A tryptophan near the C-terminus marks one edge of a largely helical, charge-rich site on the target, a bacterial DUF7674 domain-containing protein. The binder is an antibody Fv. All structures here are predictions, and every statement about binding is inferred from them rather than measured.

Target: MSKQQVPLDKFPSYWSELFPEFKESEEFDETNMGIPYTFLADFGRFFMDRLRKAGETDAVVKKTFTVMNEMFNDPATDPEVINLMQIELCEILASSKKGLALATKLLSGKSLEYLNMARKWLNPVNY

Starting design: VH: QVQLQQSGAEVKKPGESLKISCEASGYNLTDLFIGWVRQMPGKGLEWMGIIDLYDSESRYSPPFQGQVTITADRSITTAYLEWSSLKASDTAMYYCARMGVTRSQPYIDPWGQGTLVTVSS VL: DIQMTQSPDSLAVSLGERATINCESSQTSLLSDNLNKFTAWYQQKPGQPPKLLISWGSRRASGVPDRFSGSGSGTSFTLTISSLQAEDVAVYYCQQHQFMFVTFGQGTRLEIK

Folding the sequences together gives this model.
Amino acid sequence: MSKQQVPLDKFPSYWSELFPEFKESEEFDETNMGIPYTFLADFGRFFMDRLRKAGETDAVVKKTFTVMNEMFNDPATDPEVINLMQIELCEILASSKKGLALATKLLSGKSLEYLNMARKWLNPVNY
Amino acid sequence: QVQLQQSGAEVKKPGESLKISCEASGYNLTDLFIGWVRQMPGKGLEWMGIIDLYDSESRYSPPFQGQVTITADRSITTAYLEWSSLKASDTAMYYCARMGVTRSQPYIDPWGQGTLVTVSS
Amino acid sequence: DIQMTQSPDSLAVSLGERATINCESSQTSLLSDNLNKFTAWYQQKPGQPPKLLISWGSRRASGVPDRFSGSGSGTSFTLTISSLQAEDVAVYYCQQHQFMFVTFGQGTRLEIK
Repeated sequence: MSKQQVPLDKFPSYWSELFPEFKESEEFDETNMGIPYTFLADFGRFFMDRLRKAGETDAVVKKTFTVMNEMFNDPATDPEVINLMQIELCEILASSKKGLALATKLLSGKSLEYLNMARKWLNPVNY
Repeated sequence: QVQLQQSGAEVKKPGESLKISCEASGYNLTDLFIGWVRQMPGKGLEWMGIIDLYDSESRYSPPFQGQVTITADRSITTAYLEWSSLKASDTAMYYCARMGVTRSQPYIDPWGQGTLVTVSS
Repeated sequence: DIQMTQSPDSLAVSLGERATINCESSQTSLLSDNLNKFTAWYQQKPGQPPKLLISWGSRRASGVPDRFSGSGSGTSFTLTISSLQAEDVAVYYCQQHQFMFVTFGQGTRLEIK
């Protein structure tokens, strides 16, 4: 119910509660809790580390794709949160062959559209 | 904190091959993109290309496509810049630098110390 | 390709005075209203690699003094040093990043008058 209506300025608090593993990670910097773009960029590095090492069997990786599909495909999601996730999650996924392949498999609907936009941005020859 | 250490200066003759290196340390490996920048004597900065150290995929600025080869060795976290046949016009300072990937991180930081390549008869 | 043109090519300014360096991008299409935010500024002193000064068009990098500021409108971007210090003698470069490609301005040499 309320997670799809999280405003941009509350997003770091919401996301860090959703991913306690991230709060315990080297990538987590609590001074970035007030800067949603930098906060989620830190998460993006943490997430990609797990994706590259364990792939879709990692619990954080599975949950991230699930939440991406839920939020991107919900018309009630704050447009500013859509922009944040599109930039920091879809672009970092599209920057990696393994990330792009797995995201293409697991994302659907609007999530896949945003992934494909990031792919064109970062890899114009390979889309 | 990421640090980049480049190989030492090179003095070469036209027609010789060369491979210079950029070793990364002080970081988590999984999101490391290294770019190469040329600076000809008395001139400005020119972006040459980028490589993802994790999967060794490289991309080139159009003027440099086919002119150099950018490779990586993930096991020692090192990027390379390679010429199969040097020209006198390749005389320049070459920098490696860590590059941001997502559009919110559009800057280049840190930079390696530079490798001076001199190609003369 | 994107062209980044700086002006002036060289500049001499008295200590304590304001220095202004301009950068013009040939890129006219925008992904958003934030084209000026895609601009960075670098300082390069003799014998040293470039050092990041300003990102996001206006955000100072860690350790960069308050006298450095960046701004922009449309395709025009400005680096300002409000009160020039002796250690600010360097070459300054603007930079824009779009699609996986980076373009630098040609550089502006700043000297003490």

Binder residues are labelled HC (heavy chain) or LC (light chain) and numbered sequentially along each chain; unlabelled residues belong to the target. Initially, CDR-H1 and CDR-H2 face R45, D49, R52 and K97, CDR-H3 lies against Y37, I87, E88, E91 and I92, and CDR-L3 rests on W121 and L122.

The first variant combines R to L at HC position 59 with V to N at HC position 101, and predicted affinity decreases sharply. HC R59 only grazes L122, and HC V101 grazes E91 and S95. The variant has no reliable pose, and these slight contacts do not explain the loss.

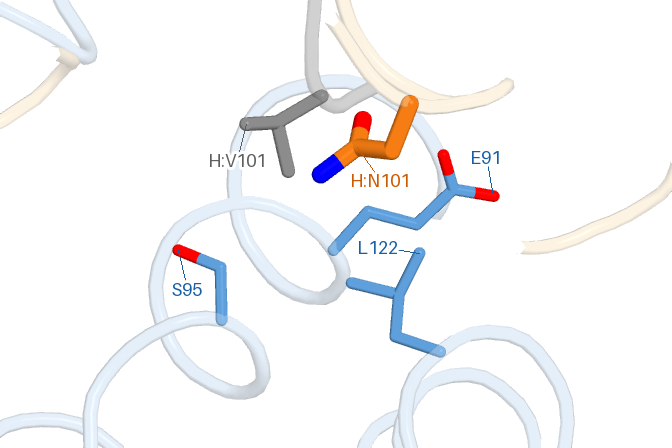
HC V101N laid onto the earlier pose near E91, S95 and L122, with the old side chain gray, the new one orange and target residues blue. Here and below, any dashes link polar atoms that lie close in one sampled model; the text goes by what most predictions agree on, which may be fewer bonds.

Y to W at HC position 54, in CDR-H2, is predicted to bind better. Tyrosine lies against R52 and hydrogen-bonds to its backbone; tryptophan keeps only the packing, but its larger ring may suit arginine better. HC D31 also gains a salt bridge with R45, and LC F38 meets I87. This becomes the running best.

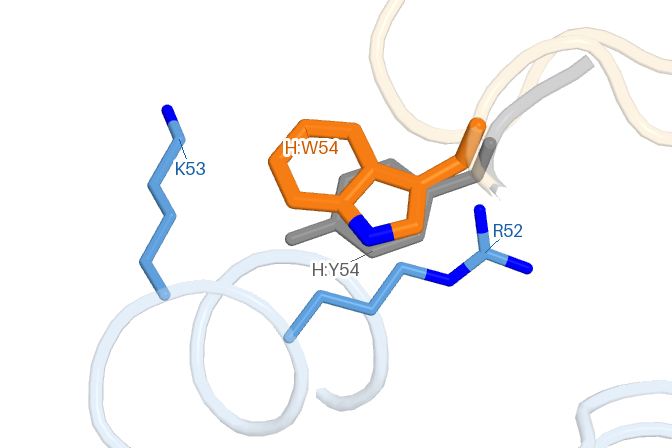
HC Y54W with R52 and K53.

Pairing W to Y at HC position 54 with R to F at HC position 103 is expected to reduce affinity greatly. Besides undoing the previous gain, it removes the CDR-H3 arginine that touches I87 and forms a salt bridge with E91. No dependable pose emerges.

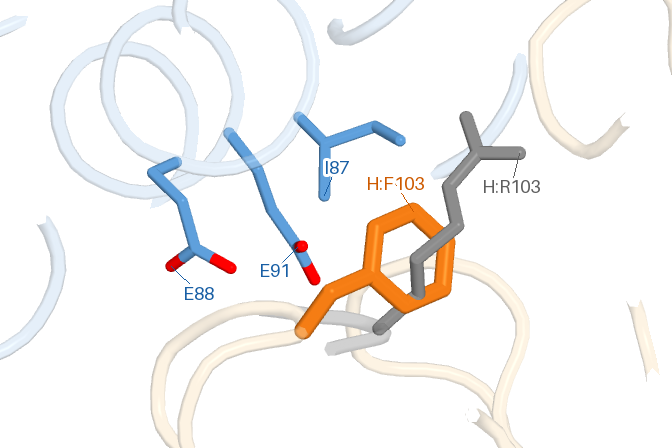
HC R103F with I87, E88 and E91.

Predicted affinity decreases with S to G at LC position 32 and F to R at LC position 99. Glycine gives up faint contacts around Y37, N83 and I87. Phenylalanine sits on W121 and L122, whereas arginine lies against P124, suggesting that this nonpolar patch prefers a ring. The salt bridge from HC D31 also moves from R45 to R52.

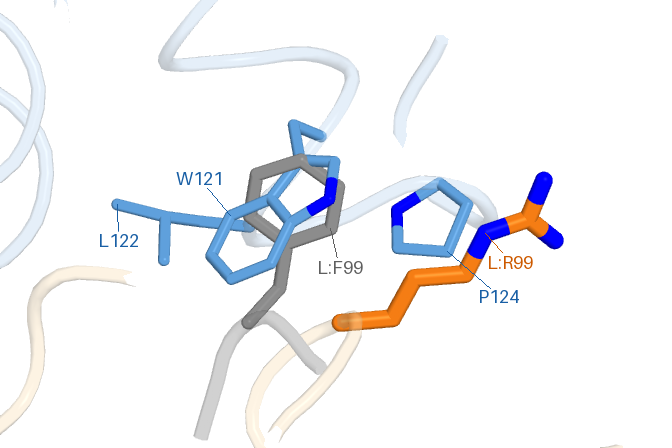
LC F99R with W121, L122 and P124, the old binder laid onto the new pose.

A variant with T to A at HC position 30 and S to L at HC position 104 is predicted to bind far worse. The original hydroxyl residues hydrogen-bond to D49 and E88, respectively. Neither new side chain can do so, a plausible cause, although the pose is too uncertain to inspect.

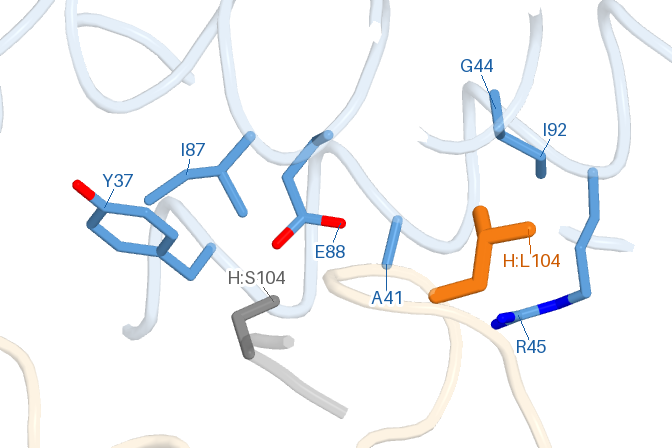
HC S104L laid onto the earlier pose near Y37, A41 and E88.

W to Y at HC position 54, now with R to M at HC position 103, is expected to reduce affinity. Tyrosine still contacts R52. Methionine retains the I87 packing and the backbone hydrogen bond to E91, but loses the salt bridge. It fares better than phenylalanine in the same background, perhaps through flexibility; its own cost cannot be separated from the return to tyrosine.

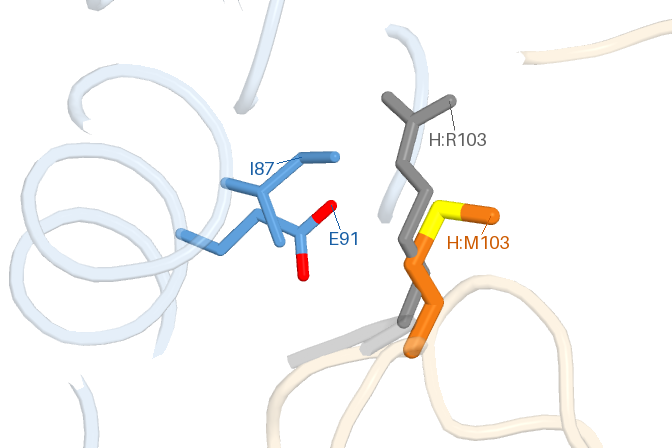
HC R103M with I87 and E91.

With V to G at HC position 101 alone, predicted affinity decreases steeply. Valine merely brushes I92 and S95, yet glycine yields no trustworthy pose. The side chain may help hold CDR-H3 in shape.

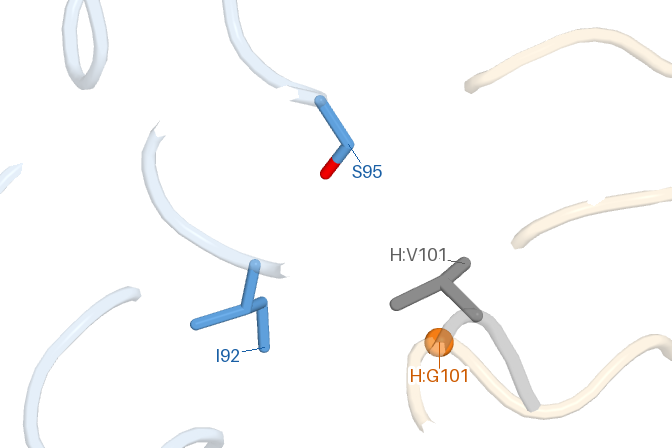
HC V101G with I92 and S95.

Combining R to K at HC position 103 with F to L at LC position 38 is predicted to bind much worse. Lysine preserves the I87 contact and E91 salt bridge. Leucine loses the ring's packing on Y37 and I87, and LC W56 and LC R59 leave I35. This points toward the light chain, without isolating it.

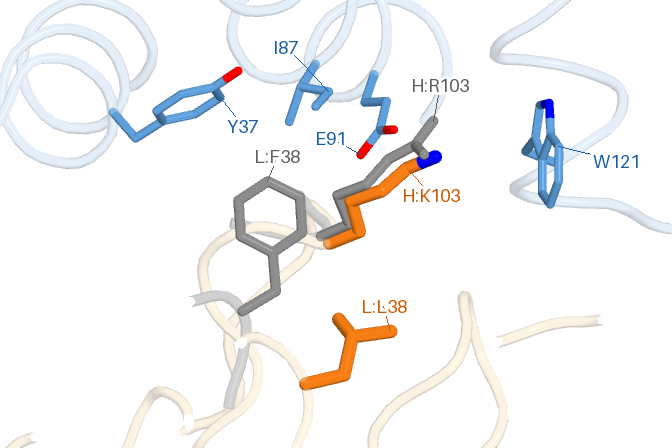
HC R103K and LC F38L with Y37, I87, E91 and W121.

T to Y at HC position 30 together with Q to Y at LC position 98 is expected to reduce affinity. The HC tyrosine reaches D49 and K53 but lacks threonine's hydrogen bond to D49. The LC tyrosine touches W121, as glutamine does, while LC F38 loses I87. Added bulk apparently fails to compensate.

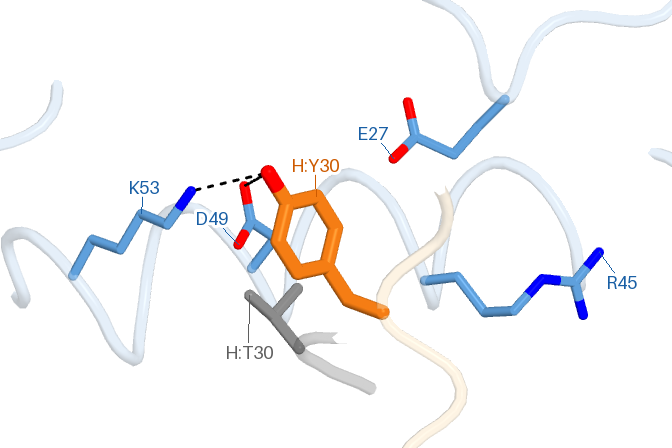
HC T30Y with E27, R45, D49 and K53.

Predicted affinity is essentially unchanged by V to M at HC position 101 and W to I at LC position 56. Methionine extends to R45, M48 and I92, while isoleucine largely surrenders tryptophan's hold on I35 and Y37. Gain and loss may cancel, and the running best stands.

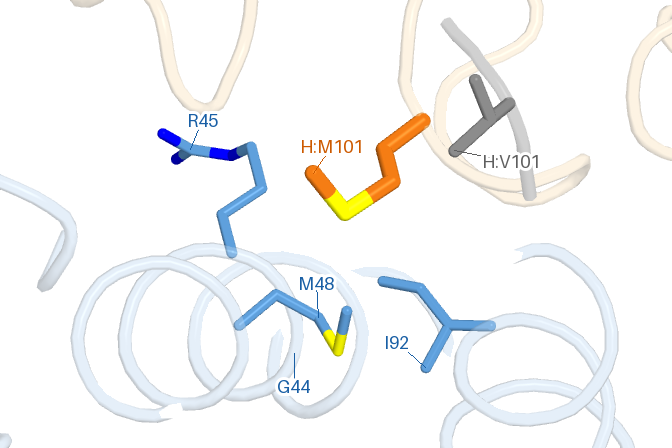
HC V101M with R45, M48 and I92, the old binder laid onto the new pose.

D to N at HC position 31 and M to Q at LC position 100 are together expected to enhance affinity. Asparagine trades the R45 salt bridge for a hydrogen bond to its backbone. Glutamine, replacing a methionine on S95 and L122, bonds to the L122 backbone and touches L122 and N123. Both amides seem suited to exposed backbone, and HC R98 no longer sits near the like-charged R45. Both replacements enter the running best.

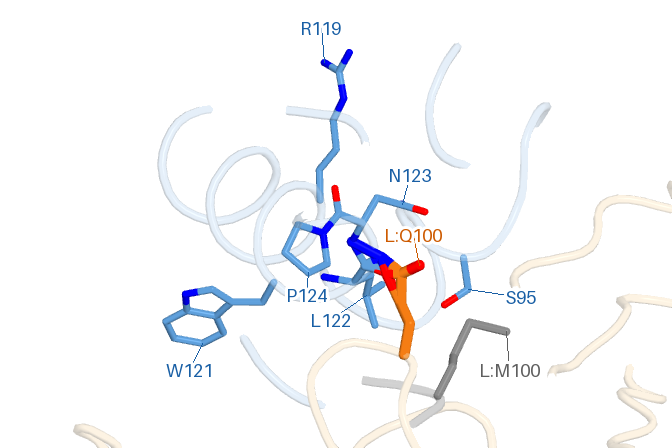
LC M100Q with S95, W121, L122 and N123.

Next come T to E at HC position 30 and R to N at LC position 59, and predicted affinity decreases greatly. Glutamate swaps the hydrogen bond to D49 for probable charge repulsion, despite contacting R52 and K53. The shorter asparagine scarcely reaches I35, which LC W56 also releases.

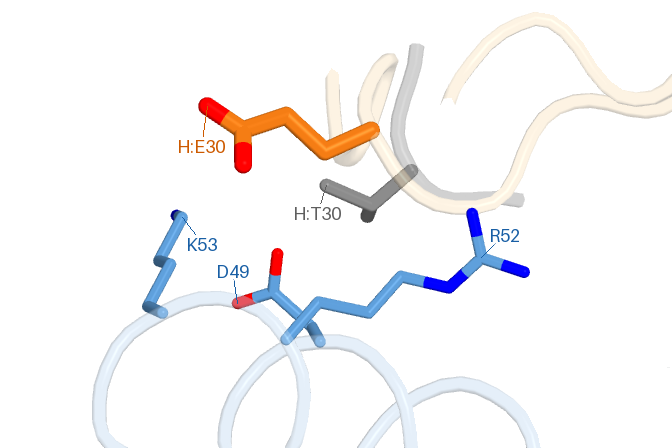
HC T30E with D49, R52 and K53.

The variant carrying D to S at HC position 52 and F to P at LC position 38 is predicted to bind far worse. The salt bridge to R52 and the aromatic contact with I87 disappear, with neither new residue engaging the target steadily. The pose shifts, and HC T30 loses its bond to D49.

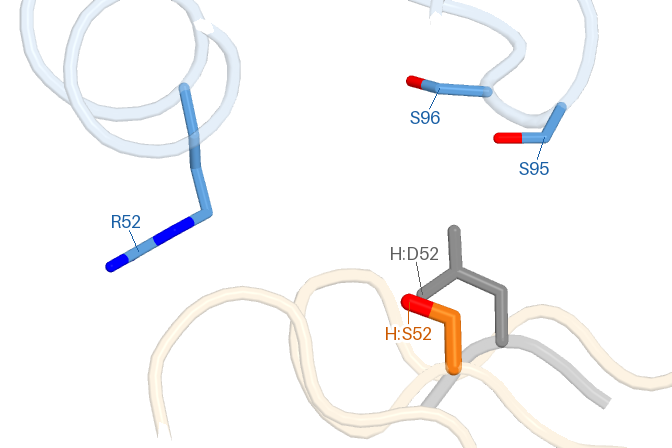
HC D52S with R52, S95 and S96.

On its own, W to Q at HC position 54 is expected to reduce affinity. Glutamine still lies against R52, so contact alone seems insufficient. Tryptophan's advantage over both glutamine and tyrosine is consistent with a broad aromatic face favoring arginine.

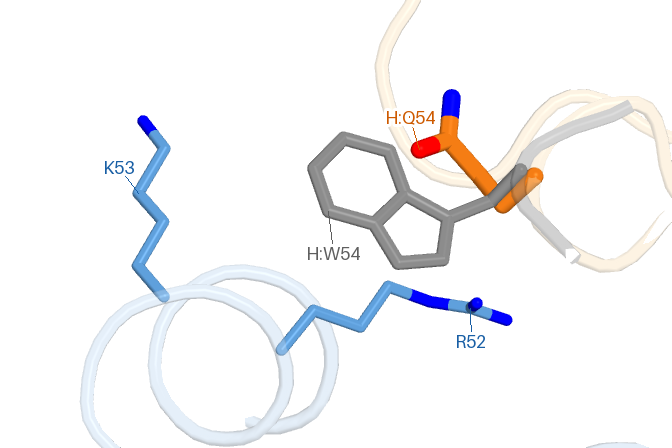
HC W54Q with R52 and K53.

Predicted affinity increases with F to W at HC position 33 and D to E at HC position 55. Tryptophan settles against S95, which phenylalanine only skims. Glutamate keeps aspartate's bond to the K97 backbone and adds a salt bridge with R52, a hydrogen bond to S96 and packing along these residues. Longer reach may help at either position, and both replacements are carried forward.

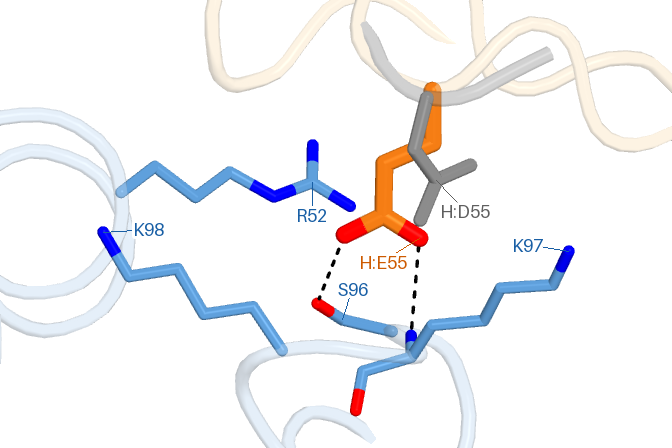
HC D55E with R52, S96, K97 and K98.

N to Q at HC position 28 with D to E at HC position 52 is predicted to bind worse. Glutamine loses asparagine's hydrogen bond to D49. Glutamate maintains the R52 salt bridge, but HC E55 stops packing against K97. Here the shorter side chains appear to fit the spacing better.

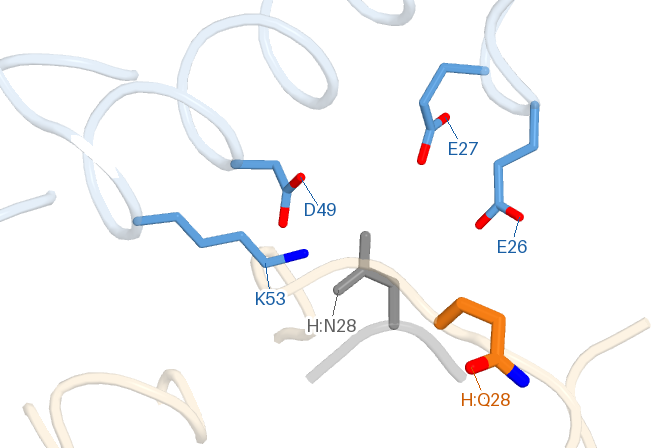
HC N28Q with E26, E27, D49 and K53.

The overall best design carries HC D31N, HC F33W, HC Y54W, HC D55E and LC M100Q. It has a confidently modelled interface and is predicted to bind far better than the starting design.

Final design: VH: QVQLQQSGAEVKKPGESLKISCEASGYNLTNLWIGWVRQMPGKGLEWMGIIDLWESESRYSPPFQGQVTITADRSITTAYLEWSSLKASDTAMYYCARMGVTRSQPYIDPWGQGTLVTVSS VL: DIQMTQSPDSLAVSLGERATINCESSQTSLLSDNLNKFTAWYQQKPGQPPKLLISWGSRRASGVPDRFSGSGSGTSFTLTISSLQAEDVAVYYCQQHQFQFVTFGQGTRLEIK

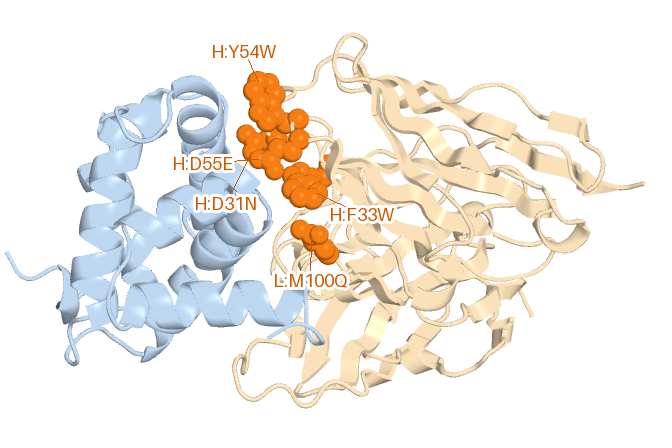
The final complex, with the target pale blue, the binder pale orange and side chains that differ from the start as orange spheres.

For this target, the predictions favor surrounding R52 with tryptophan at HC 54, aspartate at HC 52 and glutamate at HC 55, with HC E57 pairing with K97 and HC W33 against S95. D49 suits short hydrogen-bond donors, HC N28 and HC T30. The favored CDR-H3 keeps a nonpolar side chain at HC 101, hydroxyls at HC 102 and HC 104 for E88, and arginine at HC 103 for E91. Aromatic rings at LC 38 and LC 99 cover Y37, I87, W121 and L122, while amides at HC 31 and LC 100 supply hydrogen bonds.

The predictions disfavor glycine at HC 101 and smaller residues at HC 54. More tentatively, because the evidence comes from paired replacements, they argue against an acid beside D49, phenylalanine at HC 103, and removing the rings at LC 38 or LC 99.